# Fitting a nanobody to a histidine phosphotransferase

A protein surface that mixes oily and polar groups poses an awkward problem: a binder must cover the hydrophobic side chains without stranding their polar neighbours away from water. The target here, a histidine phosphotransferase from Betaproteobacteria, presented such a surface, largely helical, with aromatic and aliphatic residues set among acids, amides and hydroxyls.

Target sequence: MPHRSSKFKHFSPKAMLEDLMDSPEVVQNVLTYFISWQDDVAKELLSAADPADTLRLQRIAHSLRGTLAQLHADTGAQLASALELTCKQAATVPPSLPNDLHAELVAVANEANLYLQASKH

Starting nanobody: QVQLQESGGGLVQPGGSLRLSCAASGSISGMLEVGWYRQAPGKQREQVATIQRDGTTNYADSVKGRFTISRDNAKNTVYLQMNSLKPEDTAVYYCNAMNEKSKYGLSVSWGQGTQVTVSS

All structures and binding outcomes below were predicted by computation, and none was measured. Residues are numbered sequentially along each chain, without an antibody numbering scheme. In each round, a script made substitutions in the best binder so far, called the parent.

## Round 1: Asn96Ser/Tyr104His/Leu106Gln

The Asn96Ser/Tyr104His/Leu106Gln variant was predicted to bind far more loosely than the parent and was discarded. All three positions lay in CDR3, the binder's third recognition loop. Asn96 had only grazed target Val26, but Tyr104 had rested against target Trp37 and Val41 and hydrogen-bonded to Glu44, while Leu106 had covered target Val30 and Tyr33. The variant could not be placed reliably. Lost hydrophobic surface was a plausible cause, though no single substitution could be blamed.

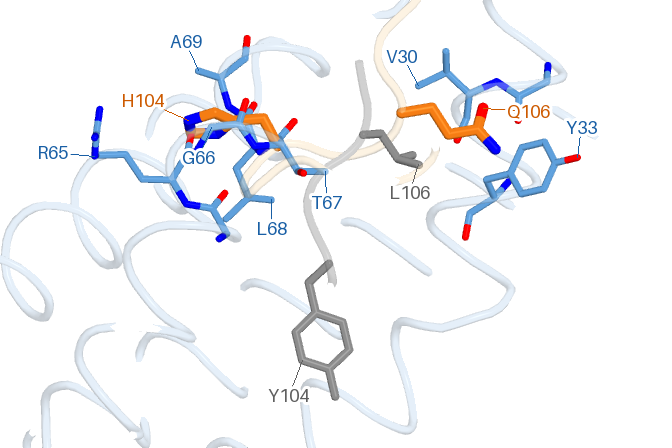
Tyr104His and Leu106Gln are overlaid on the parent's pose, with old side chains gray, new ones orange, and target residues, including Val30, Tyr33 and Thr67, blue. Each close-up shows one of several predicted models, with close polar atoms joined by dashes; the text goes by what most predictions agree on, which may be fewer bonds.

## Round 2: Leu106Asn

In the Leu106Asn variant, the binder's predicted hold was stronger, and it became the parent. Asparagine stayed against target Tyr33 and hydrogen-bonded to Gln70, giving up the Val30 contact and a backbone hydrogen bond to Thr67. Elsewhere, CDR3 lost hydrogen bonds to target Ser63 and Thr67, while framework Gln44 gained one to target Asp22 and binder Val108 reached target Val26. Pairing the two amides may have helped, but the exchange was too mixed for a simple explanation.

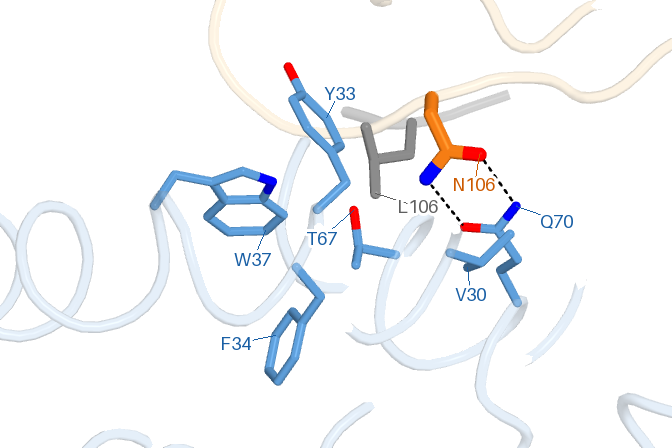
Leu106Asn is shown with target Val30, Tyr33, Thr67 and Gln70.

## Round 3: Met98Val

According to the prediction, Met98Val bound far worse than the parent, so methionine stayed. This CDR3 side chain had lain across target Asn29, Val30 and Tyr33. No dependable complex emerged with valine, which may have been too short to span that helical patch.

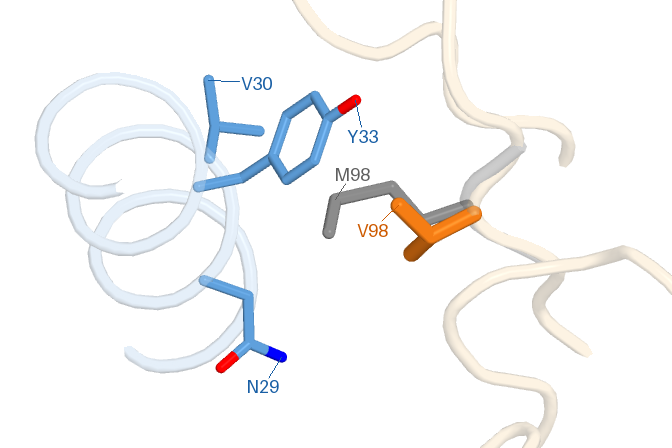
Met98Val is overlaid on the parent's pose beside target Asn29, Val30 and Tyr33.

## Round 4: Leu32Arg/Glu100Arg/Tyr104Arg

With Leu32Arg/Glu100Arg/Tyr104Arg, modelled binding was much looser, and the parent stood. In the parent's model, Leu32 of CDR1 and Glu100 of CDR3 had both met target Tyr33, and binder Tyr104 had met target Trp37 and Val41. The variant's placement was uncertain. Arginines probably suited these nonpolar surfaces poorly, because burying charge is costly.

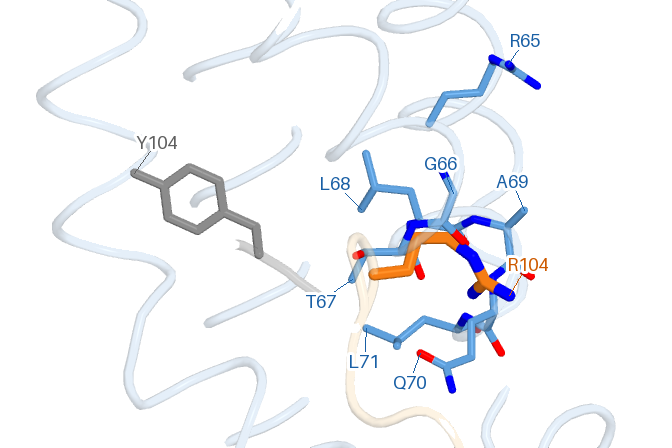
Tyr104Arg is overlaid on the parent's pose near target Gly66, Thr67 and Gln70.

## Round 5: Gly105Leu

Gly105Leu was computed to be a probably tighter binder than the parent and was carried forward. Glycine had made only glancing contact, whereas leucine lay against target Ser63, Gly66 and Thr67. Binder Tyr104 also recovered its backbone hydrogen bond to target Thr67. A glycine in a helix leaves a shallow hollow, and leucine plausibly filled the one at target Gly66.

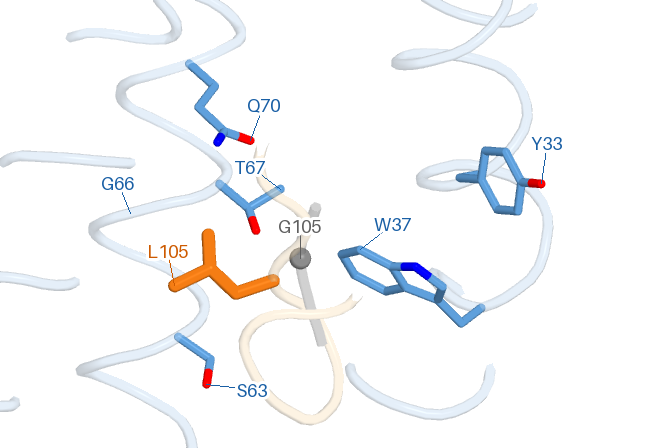
Gly105Leu is shown with target Ser63, Gly66 and Thr67.

## Round 6: Glu100Asn

In the Glu100Asn variant, the modelled hold was far weaker, so glutamate was retained. Neither residue touched the target consistently in this comparison, although binder Leu105 slipped off target Thr67. The contacts did not explain so large a loss.

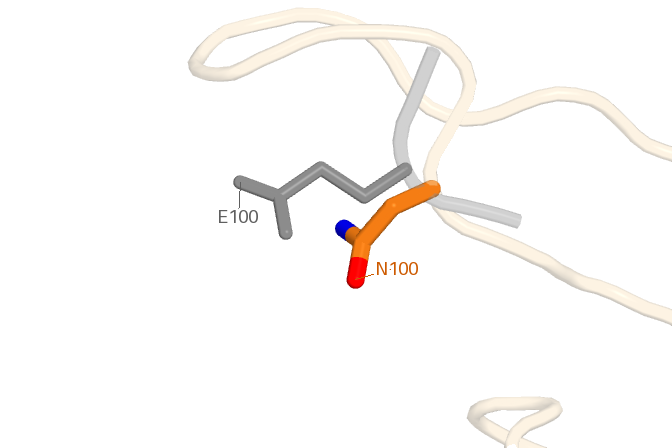
Glu100Asn is shown with no target residue close enough to be drawn.

## Round 7: Met31Ile/Met98Ile/Asn106Leu

The prediction had Met31Ile/Met98Ile/Asn106Leu binding better than the parent, and all three substitutions were kept. Position 31 in CDR1 made no lasting contact, and Ile98 covered the same patch as methionine. The restored Leu106 gave up a backbone hydrogen bond to target Gln70 for one to Thr67 and nestled among Tyr33, Phe34 and Trp37. Binder Glu33 also engaged target Tyr33.

Leucine had lost to asparagine in round 2, but it now reached more of the aromatic cluster, perhaps because its neighbours had changed. Its own contribution was not isolated.

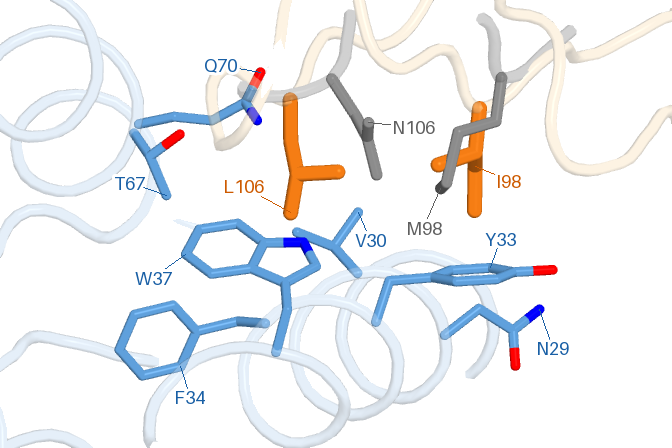
Asn106Leu and Met98Ile are shown with target Val30, Tyr33, Phe34 and Trp37.

## Round 8: Ile98Phe/Leu105Pro

For Ile98Phe/Leu105Pro, predicted binding was much looser, and the pair was dropped. Ile98 had covered the target helix around Val30, and Leu105 the one around Gly66. The variant gave no trustworthy arrangement. The ring might have crowded the interface, or proline might have distorted the loop by restricting its backbone.

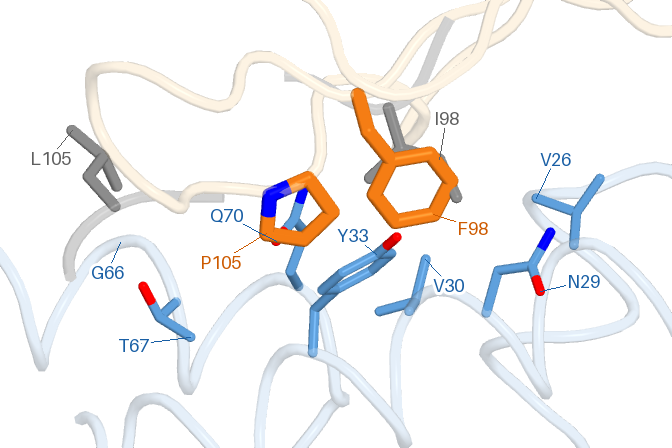
Ile98Phe and Leu105Pro are shown with target Val30, Tyr33, Gly66 and Thr67.

## Round 9: Lys101Pro/Ser102Leu

Lys101Pro/Ser102Leu probably tightened binding, by the computed comparison, and gave the next parent. Position 101 had no persistent target contact before or after, and Leu102 merely brushed target His62 and Ser63, much as serine had brushed Ser63. Binder Glu100 lost a hydrogen bond to target Trp37. The contacts left the gain unexplained, although proline may have steadied CDR3 in a useful shape.

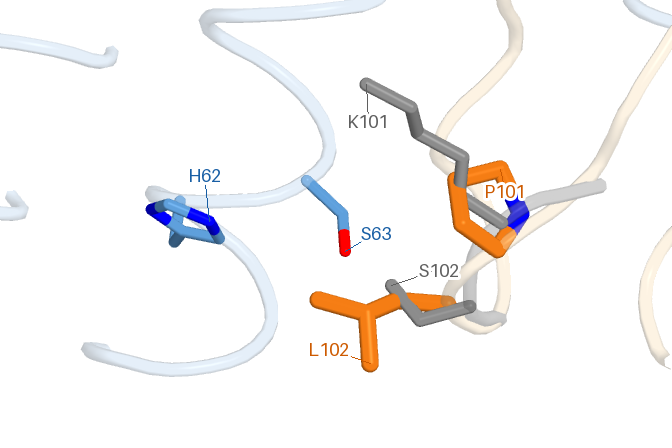
Ser102Leu and Lys101Pro are shown with target His62 and Ser63.

## Round 10: Ile98Phe

With Ile98Phe alone, the expected hold on the target was far weaker, and isoleucine stayed. Phenylalanine kept target Asn29, Val30 and Tyr33 and added Val26. However, binder Glu33 lost its packing against target Tyr33, and framework Gln44 and Arg45 lost contacts with target Pro24 and Ser23, respectively. The larger ring seemed to win local contact by displacing other parts of the binder.

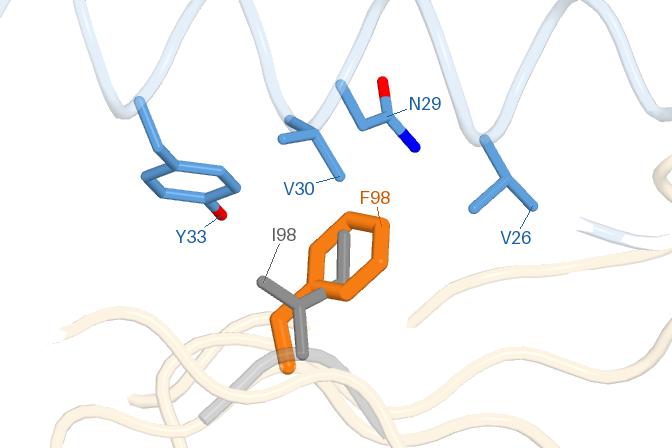
Ile98Phe is shown with target Val26, Asn29, Val30 and Tyr33.

## Round 11: Leu106Ile

According to the prediction, Leu106Ile bound about as well as the parent, which was retained. Isoleucine no longer packed against target Thr67 but preserved the backbone hydrogen bond to it, along with contacts to Tyr33, Phe34 and Trp37. The aromatic cluster apparently accepted either isomer.

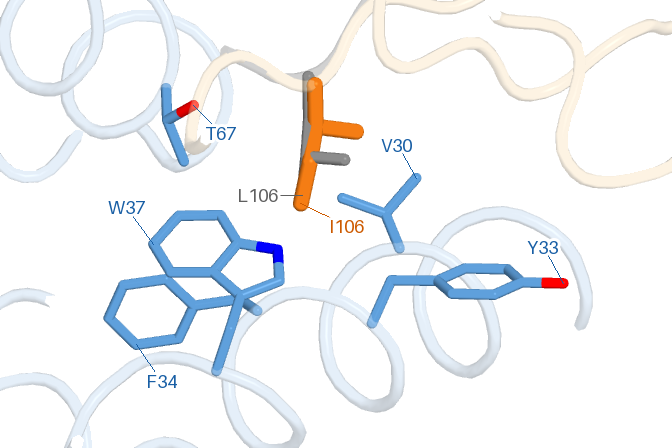
Leu106Ile is shown with target Tyr33, Phe34, Trp37 and Thr67.

## Round 12: Ile98Val/Tyr104Asp

Ile98Val/Tyr104Asp made modelled binding much looser and was rejected. With no reliable complex, the causes could only be inferred. Valine shortened the side chain facing target Val30 and Tyr33, while aspartate removed the ring from target Trp37 and Val41 and would have put a negative charge near Glu44.

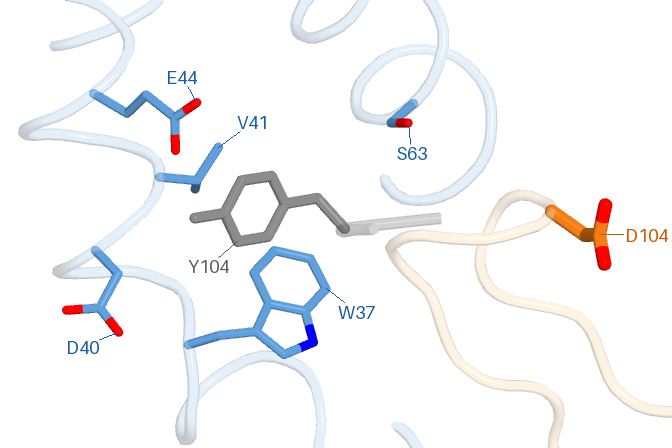
Tyr104Asp is overlaid on the parent's pose beside target Trp37, Asp40, Val41 and Glu44.

## Round 13: Ile98Asp/Glu100Val/Tyr104Phe

Ile98Asp/Glu100Val/Tyr104Phe was expected to bind far more loosely than the parent and was set aside. Its position on the target was unresolved. Aspartate would have brought charge against target Val30 and Tyr33, valine replaced a glutamate that had skimmed target Trp37, and phenylalanine lacked the hydroxyl for bonding to target Glu44. Any of these could have contributed.

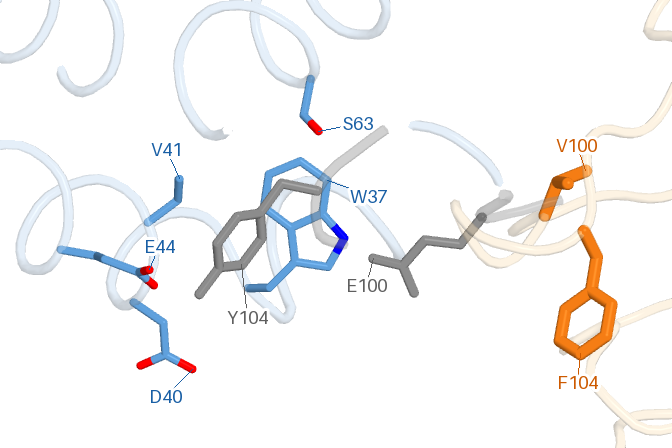
Tyr104Phe and Glu100Val are overlaid on the parent's pose beside target Trp37, Val41 and Glu44.

## Round 14: Tyr104Thr

In the Tyr104Thr variant, the computed hold was far weaker, so tyrosine remained. Threonine scarcely reached target Ser63 and lost both the packing against Trp37 and Val41 and the hydrogen bonds to Glu44 and Thr67. Binder Leu105 and Leu106 also lost contact with target Ser63 and Trp37, respectively. A hydroxyl on a short side chain apparently could not replace tyrosine's reach and surface.

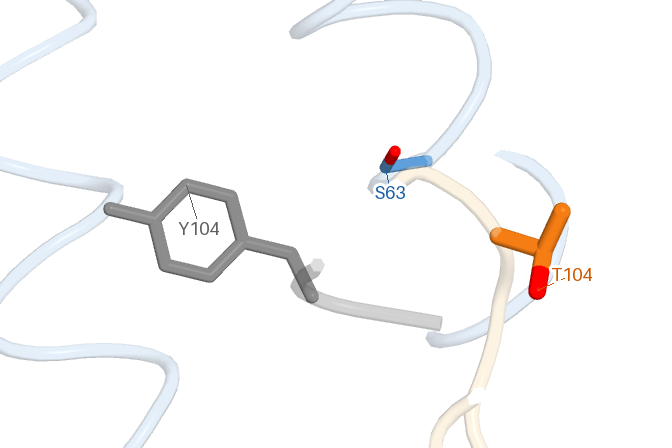
Tyr104Thr is shown near target Ser63, with the parent overlaid on the variant's pose.

## Round 15: Leu105Ile

The prediction had Leu105Ile binding far worse than the parent, and leucine was kept. Isoleucine retained target Gly66 but lost Ser63, and binder Ile98 came away from target Val30. Branching next to the backbone may have fitted this shallow site poorly, even though the same exchange had been tolerated one residue along.

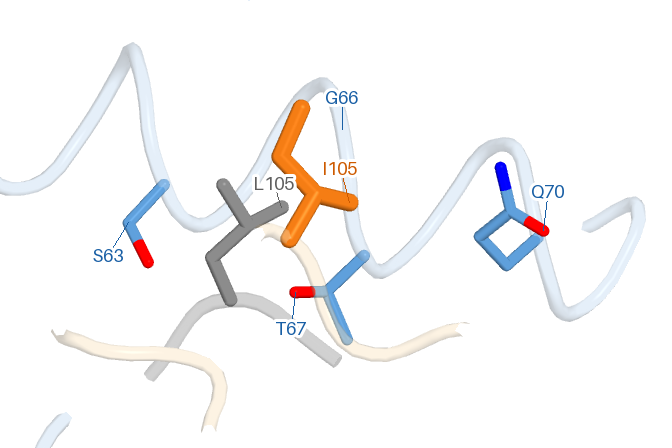
Leu105Ile is shown with target Ser63, Gly66, Thr67 and Gln70.

## Round 16: Ile98Ala

For Ile98Ala, predicted binding was much looser, and the parent stood. No credible placement was found. A lone methyl group probably could not cover target Asn29, Val30 and Tyr33 as isoleucine had, in keeping with the earlier valine result.

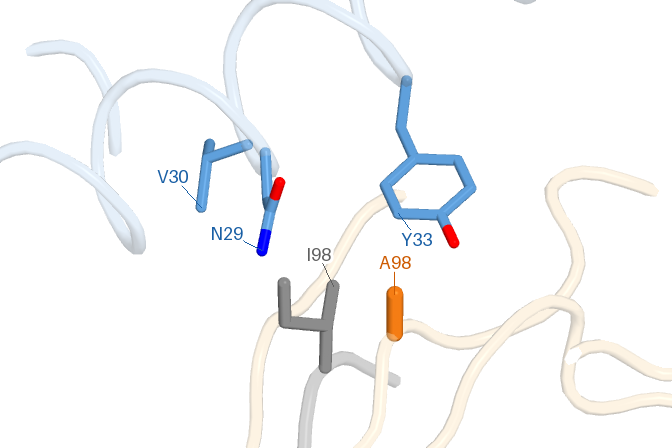
Ile98Ala is overlaid on the parent's pose beside target Asn29, Val30 and Tyr33.

## Round 17: Asn96Phe/Leu105His

Asn96Phe/Leu105His was modelled as probably looser than the parent and was not adopted. Phenylalanine pressed against target Val26, which asparagine had only grazed, and histidine kept leucine's partners, target Ser63 and Gly66. Framework contacts shifted: binder Tyr94 reached target Met21, for example, while binder Gln47 and Arg45 lost hydrogen bonds to target Asn29 and Ser23, respectively. Either that rearrangement or histidine's greater polarity might have outweighed the added packing.

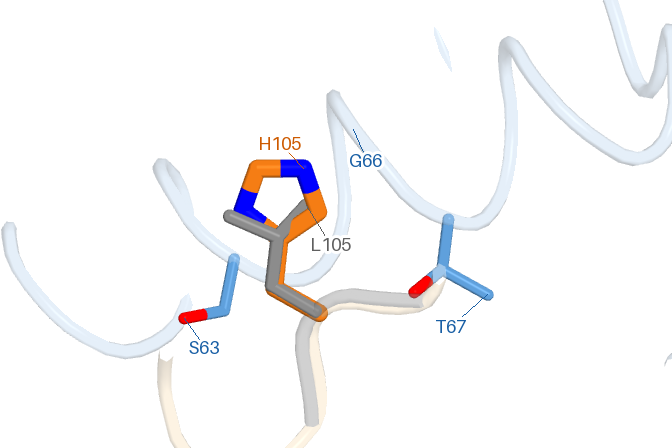
Leu105His is shown with target Ser63, Gly66 and Thr67.

## Round 18: Leu105Arg/Leu106Arg/Ser107Arg

In the Leu105Arg/Leu106Arg/Ser107Arg variant, the predicted hold was far weaker, and the parent was retained. The leucines had covered target Gly66 and the aromatic cluster, while Ser107 had lightly touched target Gln70. No convincing complex was obtained, plausibly because a run of long, charged side chains replaced compact hydrophobic packing.

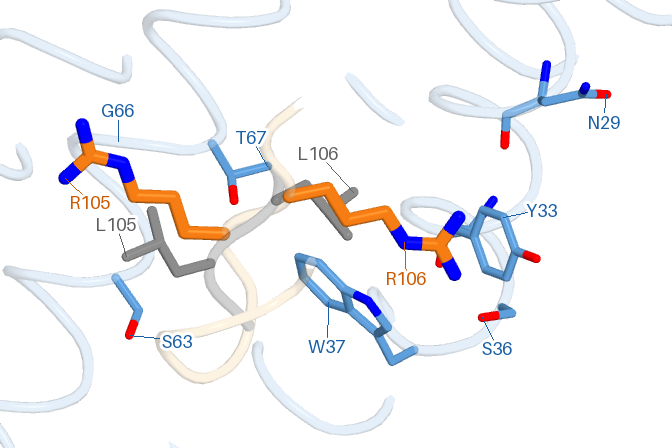
Leu106Arg and Leu105Arg are overlaid on the parent's pose beside target Tyr33, Trp37, Ser63 and Gly66.

## What this target wants from a binder

The best design arose in round 9 and was predicted to bind far better than the start, with a confidently modelled interface. It carried Met31Ile/Met98Ile/Lys101Pro/Ser102Leu/Gly105Leu, position 106 having returned to leucine.

Final nanobody: QVQLQESGGGLVQPGGSLRLSCAASGSISGILEVGWYRQAPGKQREQVATIQRDGTTNYADSVKGRFTISRDNAKNTVYLQMNSLKPEDTAVYYCNAINEPLKYLLSVSWGQGTQVTVSS

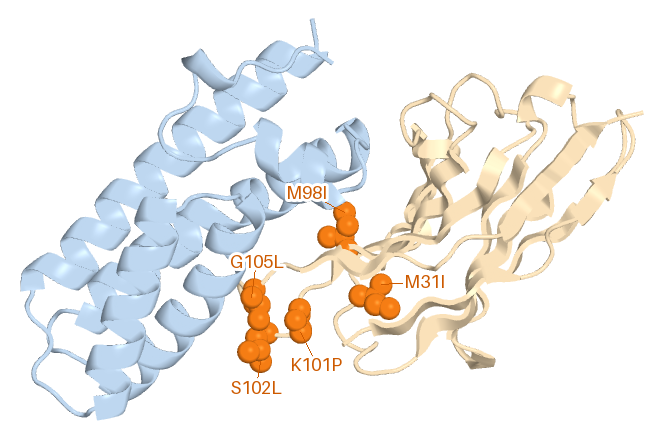
The whole final complex is shown with the target pale blue, the binder pale orange, and side chains that differ from the start as orange spheres.

The predictions favored an interface centred on CDR3. Position 98 called for a medium-sized hydrophobic side chain, isoleucine or methionine, against target Asn29, Val30 and Tyr33. Position 104 favored tyrosine, offering a ring to target Trp37 and Val41 and a hydrogen bond to Glu44. Position 105 favored leucine over target Ser63 and Gly66. In the final loop, position 106 accepted leucine or isoleucine against the aromatic cluster, although asparagine had been preferred in the starting loop.

Around this core, binder Leu32 and Glu33 met target Tyr33, while Val108 and framework residues including Tyr37, Arg45 and Trp110 covered the target stretch from Leu20 to Val26. None of these was tested alone. The predictions also favored keeping binder Glu100 and the Pro101/Leu102 pair, for reasons the contacts did not reveal.

The clearest changes to avoid were alanine, valine or phenylalanine at 98, asparagine at 100, threonine at 104 and isoleucine at 105. Charged residues at 98 and 104 to 106 appeared only in combinations, but every such design was predicted to bind far worse.